# Side-chain swaps in a nanobody against an archaeal thioredoxin-like protein

The binder covers a glutamate-rich helical face, a neighbouring strand and adjoining loops of the target, an archaeal protein with a thioredoxin-like fold. All structures and binding effects described here are computed predictions, and none is an experimental finding.

Target sequence: MRNKIKVFVKGCRTCEEVLEMLEIGKCSGCELIVLSEEEEIKKYNIKVFPTIIINDKIKIEGKPNFPLICSEELYRFLEKNYSIN

Starting nanobody: QVQLVESGGGLVQPGGSLRLSCAASGFTIDNYRMAWFRQAPGKEREGVSWLRVKEDITTYVDSVKDRFTISRHNANNTVYLQMNMLKPEDTAIYYCAARDLARRRSYGIEQYYWGQGTQVTVSS

Predicted complex (target, then binder):
Amino acid sequence: MRNKIKVFVKGCRTCEEVLEMLEIGKCSGCELIVLSEEEEIKKYNIKVFPTIIINDKIKIEGKPNFPLICSEELYRFLEKNYSIN
Amino acid sequence: QVQLVESGGGLVQPGGSLRLSCAASGFTIDNYRMAWFRQAPGKEREGVSWLRVKEDITTYVDSVKDRFTISRHNANNTVYLQMNMLKPEDTAIYYCAARDLARRRSYGIEQYYWGQGTQVTVSS
């Protein structure tokens, strides 16, 4: 799977934990984009840190209570439960 | 005792380069997540780059990607930040930070140990 994963961070403890989960769990070939600039935060209307946005379709606010280990099962779960629409 | 000492900061013109060093003592960096943070005047401290030393996994905030490179020299227990194509907005105090990947929070030790910082000023 090739996904574009945006993670919006500030210098918070939870931000560092989620970033670490993504560093370990993302598929090779997936793009991890770490964003902290106010322009991007406003553009995506981010209110909670950290926030993960995947392919502009999936939004996870805060630290998830499940593993972020890349798999087809994970993405089906996210599309069902965390879809923006 | 855990110590992180940054060096290599200074004044540089836009487009210039600097290499920051972070000498670690009191632990070996092998099992650590090493990081560089920066704090510009009037702004919150923000993450810049991260390195999981054992796995050799590097991560960069998008605003510095392709301009900055985090690296290490394990024999000298030192982490580096090579900063190229410097811009005035890169002006900040740069901090080295270290997080023990094997340790759970147990006794008031949080996520990171911090260095004292080194000033980087990008100005014409």

The target's helical face presents Glu16, Glu17, Glu20 and Glu23, together with the basic Arg13 and the nonpolar Leu19 and Ile24. The strand runs from Leu32 to Leu35, followed by Ser36 and Glu37 in a loop. Residues are numbered sequentially along each chain, without an antibody numbering scheme. Every swap is in the binder, and each candidate is compared with the parent, the best design up to that point.

Candidate 1. R33S with E110P is predicted to weaken binding sharply. In the parent, Arg33 in CDR1 forms salt bridges with target Glu16 and Glu23 and lies against Glu20, while Glu110 in CDR3 pairs with target Arg13. Serine and proline carry no charge, and proline also restricts the backbone. The candidate has no reliable docked position, plausibly because these charge pairs are gone.

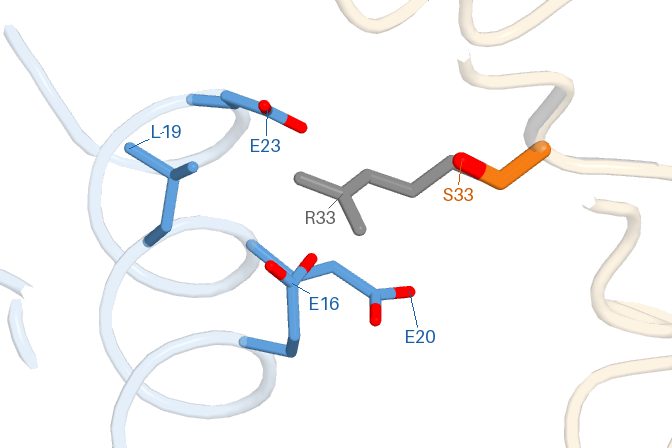
R33S, overlaid on the parent's pose near target Glu16, Leu19, Glu20 and Glu23, with the old side chain gray, the new one orange and target residues blue. Only one of the repeated predictions is pictured each time, with dashes for its possible hydrogen bonds; a bond that most other predictions lack is treated as absent in the text.

Candidate 2. For R33N with E110D, the modelled consequence for complex formation is a large loss. Aspartate keeps the negative charge facing target Arg13, although with less reach. Asparagine can donate hydrogen bonds but is neutral and much shorter than arginine, so it probably cannot span target Glu16 and Glu23.

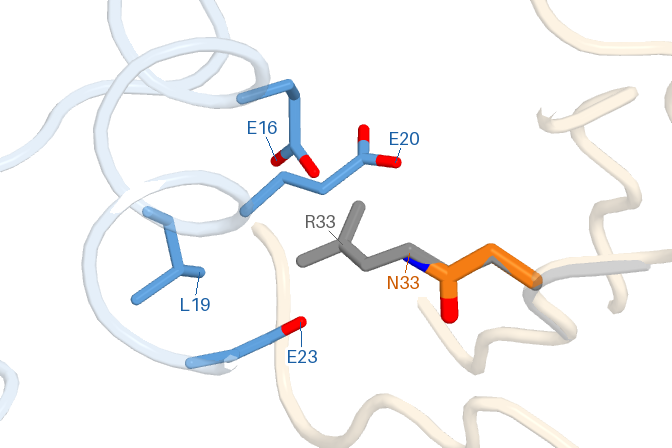
R33N, overlaid on the parent's pose near target Glu16, Leu19, Glu20 and Glu23.

Candidate 3. W50Y with E110Y strongly destabilizes the predicted complex. Trp50 in CDR2 hydrogen-bonds to target Glu16 and rests on Leu19 and Val34, linking helix and strand. Tyrosine has a smaller ring and a differently placed donor, so it may not serve both roles. The second swap also removes the charge paired with target Arg13.

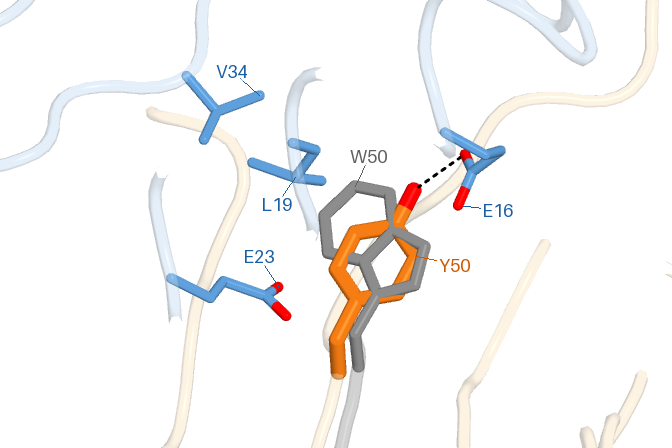
W50Y beside target Glu16, Leu19, Glu23 and Val34.

Candidate 4. T59V with R99K is expected to make binding much weaker. Thr59 in CDR2 hydrogen-bonds to target Glu23, which the similarly sized valine cannot do without a hydroxyl. Arg99 in CDR3 forms a salt bridge with target Glu20. Lysine retains the charge but lacks the broad, flat guanidinium group. Either conservative change could be responsible.

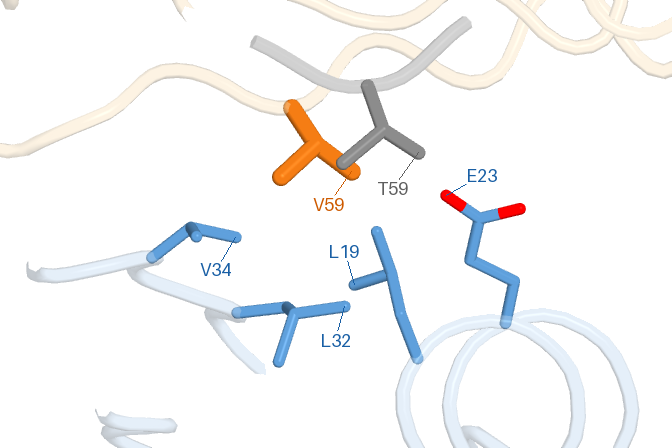
T59V beside target Leu19, Glu23, Leu32 and Val34.

Candidate 5. R52Y with Y112I brings a large loss in predicted complex formation. Arg52 in CDR2 pairs with target Glu20 and touches Ile24, while Tyr112 in CDR3 lies against target Glu16 and hydrogen-bonds to it. The swaps take a positive charge and a hydrogen-bond donor away from an acidic surface, a likely reason why no dependable binding arrangement emerges.

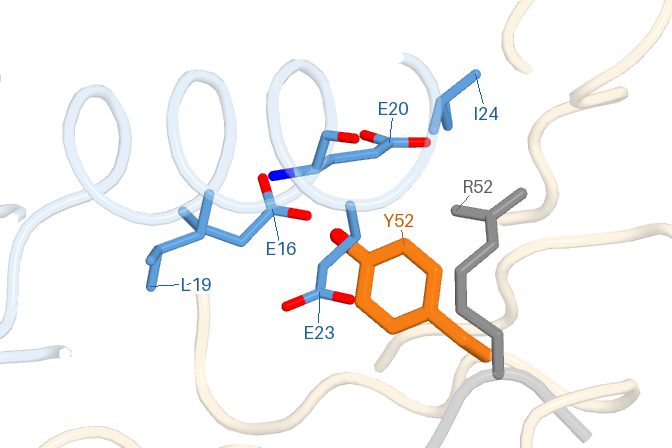
R52Y beside target Glu16, Leu19, Glu20, Glu23 and Ile24.

Candidate 6. I57M with Q111D stabilizes the modelled complex. Ile57 in CDR2 only grazes target Glu23, whereas the longer, flexible methionine settles against it. Gln111 in CDR3 brushes target Arg13, and the aspartate replacing it makes no lasting contact. Elsewhere, framework Glu46 no longer sits close to the like-charged target Glu37. Added packing and reduced repulsion may both contribute. This candidate becomes the parent.

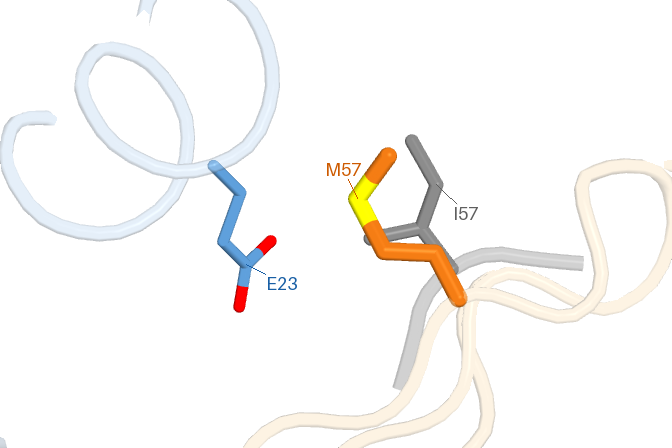
I57M beside target Glu23.

Candidate 7. W50Y with I109T is predicted to weaken binding greatly. Ile109 in CDR3 has only glancing contact with target Gly11 and Arg13, whereas Trp50 still engages Glu16, Leu19 and Val34. Tyrosine at position 50 has now fared poorly with different partner swaps, which points to the loss of the tryptophan without isolating it.

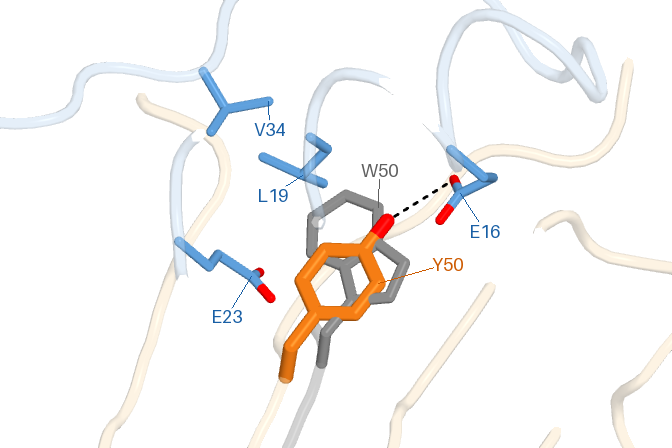
W50Y beside target Glu16, Leu19, Glu23 and Val34.

Candidate 8. With R33N and Y112P, computed complex formation suffers a large loss. The arginine that bridges target Glu16 and Glu23 is removed along with the tyrosine that hydrogen-bonds to Glu16. Neither replacement is likely to restore these interactions, and proline may also distort the end of CDR3.

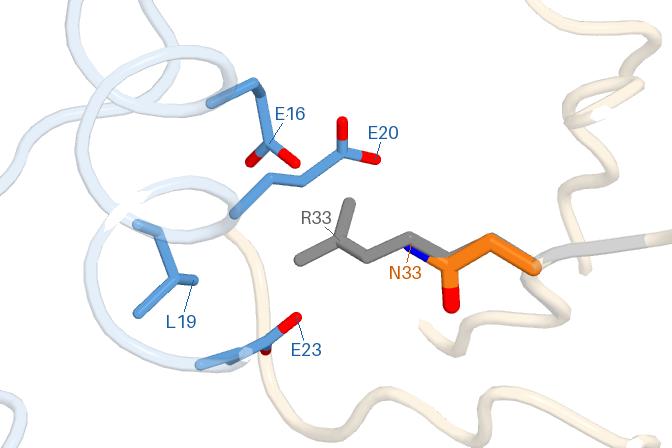
R33N, overlaid on the parent's pose near target Glu16, Leu19, Glu20 and Glu23.

Candidate 9. R52F with E110G severely destabilizes the predicted complex. In this parent, Arg52 rests on target Ile24 and Glu110 on target Arg13, without salt bridges. Phenylalanine could in principle suit Ile24, but it offers no charge to the surrounding glutamates. Glycine removes a side chain and may loosen CDR3.

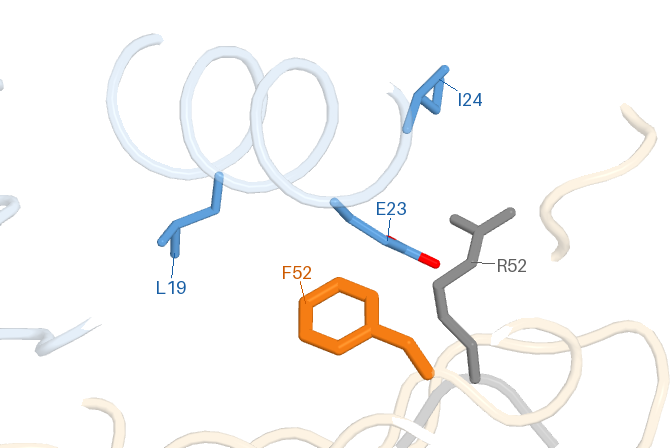
R52F beside target Leu19, Glu23 and Ile24.

Candidate 10. W50H with R52I is modelled to bind far more weakly. Histidine can donate a hydrogen bond, but its small ring is unlikely to reach target Glu16 while covering Leu19 and Val34. Isoleucine is chemically compatible with target Ile24, yet lacks the length and charge of arginine.

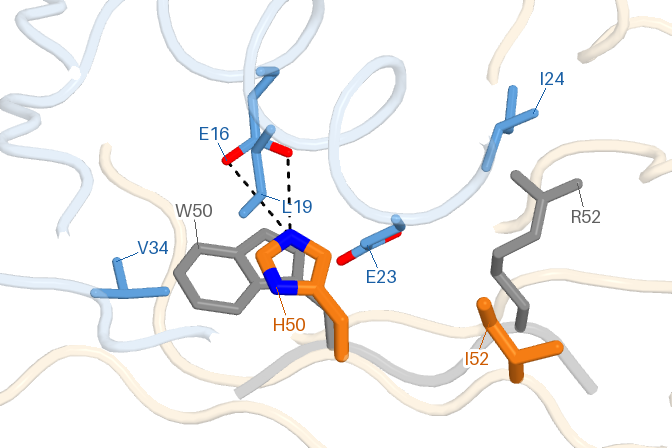
W50H and R52I beside target Glu16, Leu19, Glu23, Ile24 and Val34.

Candidate 11. L101T with R105Y, both in CDR3, yields a gain in predicted complex formation. Leu101 makes marginal contact with target Glu20, and threonine has no persistent contact. Arg105 has no stable partner, whereas tyrosine lies against target Arg13 and Glu17 and hydrogen-bonds to Glu20. Binder Asp111 also gains a salt bridge with Arg13, while binder Tyr107 loses its contact with Glu17. A well-placed ring appears more useful here than an unpaired positive charge. Both swaps are carried forward.

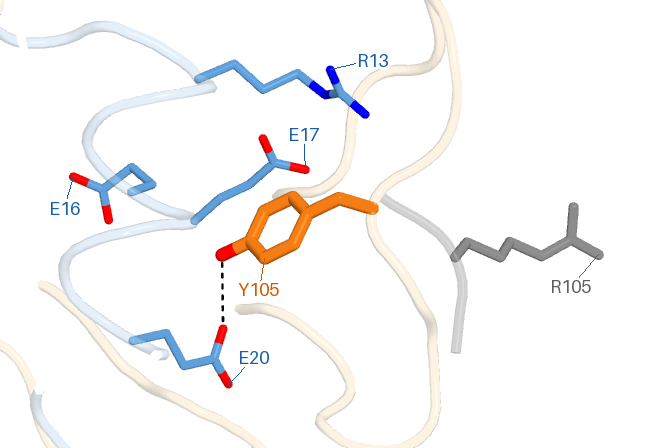
R105Y beside target Arg13, Glu16, Glu17 and Glu20.

Candidate 12. Y105W with I109D stabilizes the computed complex. Tryptophan keeps the hydrogen bond to target Glu20 and the packing against Arg13 and Glu17, and its larger ring also covers Glu16 and Glu20. Asp109, like the isoleucine before it, only skims target Arg13. The broader ring is the more visible explanation, although the added negative charge near Arg13 may help. This candidate is the new parent.

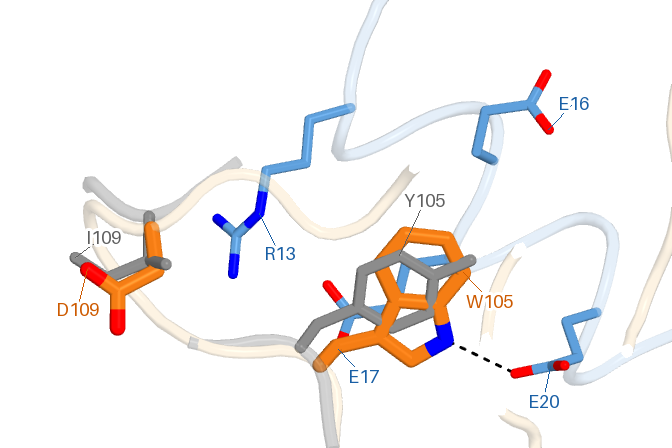
Y105W and I109D beside target Arg13, Glu16, Glu17 and Glu20.

Candidate 13. G108A with Y112W is expected to weaken binding drastically. Tryptophan remains aromatic, but its bulk and differently positioned donor may not preserve the hydrogen bond from Tyr112 to target Glu16. Gly108 in CDR3 is only marginally in contact with target Arg13, though it may permit a backbone turn that alanine disfavors.

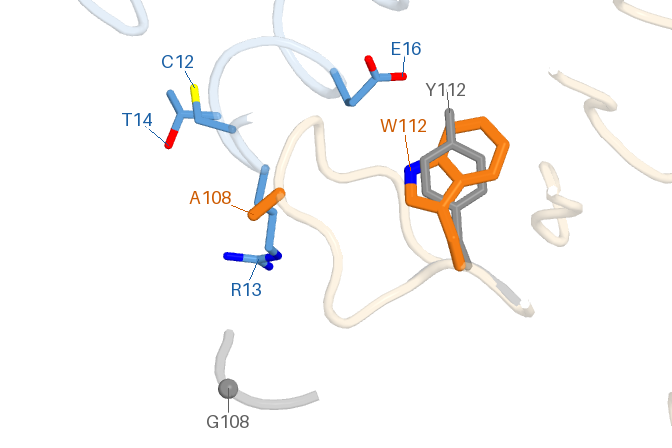
Y112W and G108A, overlaid on the parent's pose near target Cys12, Arg13, Thr14 and Glu16.

Candidate 14. For R33H with D109E, the prediction is a large loss of complex formation. The second swap lengthens an acidic side chain at the fringe of target Arg13. Histidine is shorter than arginine and mostly uncharged at neutral pH. As with serine and asparagine at this position, losing the salt bridges to target Glu16 and Glu23 is the likely cost.

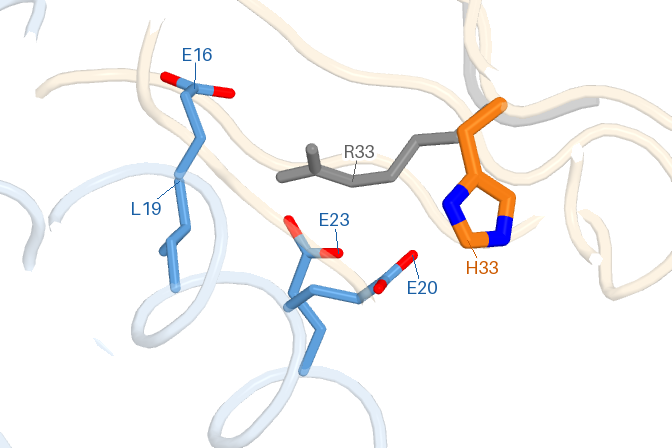
R33H, overlaid on the parent's pose near target Glu16, Leu19, Glu20 and Glu23.

Candidate 15. R99H with G108R heavily destabilizes the modelled complex. Histidine is a poor substitute in the salt bridge to target Glu20, and the new arginine puts bulk and like charge near target Arg13. Together with the lysine in candidate 4, this suggests that position 99 depends on the shape of arginine as well as its charge.

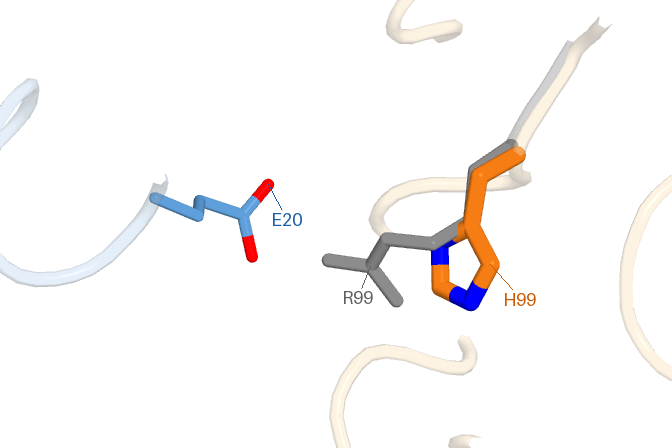
R99H, overlaid on the parent's pose near target Glu20.

Candidate 16. W50L with R52I is predicted to make binding far weaker. In the parent, Trp50 hydrogen-bonds to target Glu16 and covers Leu19 and Val34, while Arg52 pairs with Glu20 and touches Ile24. The aliphatic replacements could supply some nonpolar packing but neither polar interaction, which may explain why the candidate cannot be placed reliably on the target.

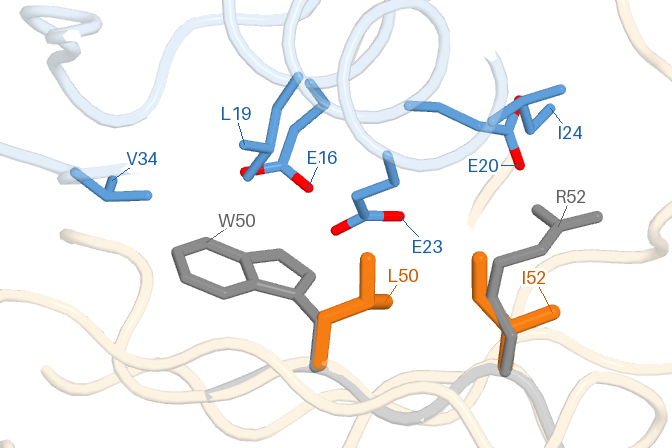
W50L and R52I, overlaid on the parent's pose near target Glu16, Leu19, Glu20, Glu23, Ile24 and Val34.

Candidate 12 is the best design overall, with a confidently modelled interface and predicted binding far better than at the start. It carries I57M, L101T, R105W, I109D and Q111D.

Final nanobody: QVQLVESGGGLVQPGGSLRLSCAASGFTIDNYRMAWFRQAPGKEREGVSWLRVKEDMTTYVDSVKDRFTISRHNANNTVYLQMNMLKPEDTAIYYCAARDTARRWSYGDEDYYWGQGTQVTVSS

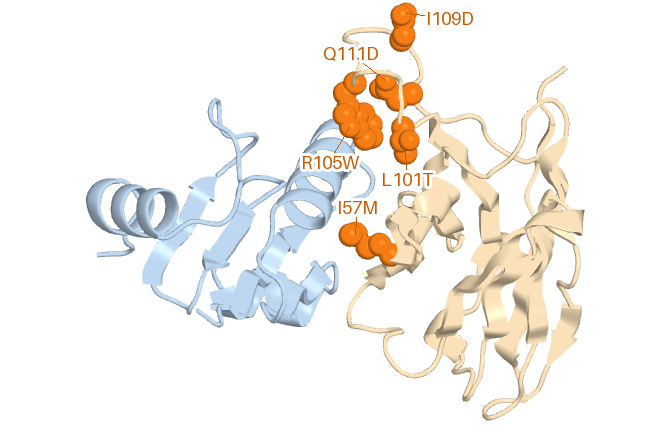
The final complex, with the target pale blue, the binder pale orange and side chains that differ from the start shown as orange spheres.

The predictions favor a binder that meets the target's glutamates with long, positive side chains and well-placed hydrogen-bond donors. Binder Arg33 pairs with target Glu16 and Glu23, and Arg52 and Arg99 pair with Glu20. Trp50 and Tyr112 hydrogen-bond to Glu16, with Trp50 also covering Leu19 and Val34, and Thr59 hydrogen-bonds to Glu23. At the strand and following loop, the untested framework residues Glu46, Val61, Asp62 and Ser63 supply packing and hydrogen bonds, including a backbone bond from Asp62 to target Val34.

The predicted gains come from positions that initially make little contact. The models favor a large aromatic donor at binder position 105, a flexible nonpolar chain at 57 and an acid at 111 within reach of target Arg13. They disfavor shortening or neutralizing the interface arginines, shrinking Trp50, and replacing Thr59, Gly108, Glu110 or Tyr112, even with similar residues. Because every swap is tested in a pair, these preferences for individual positions remain inferences.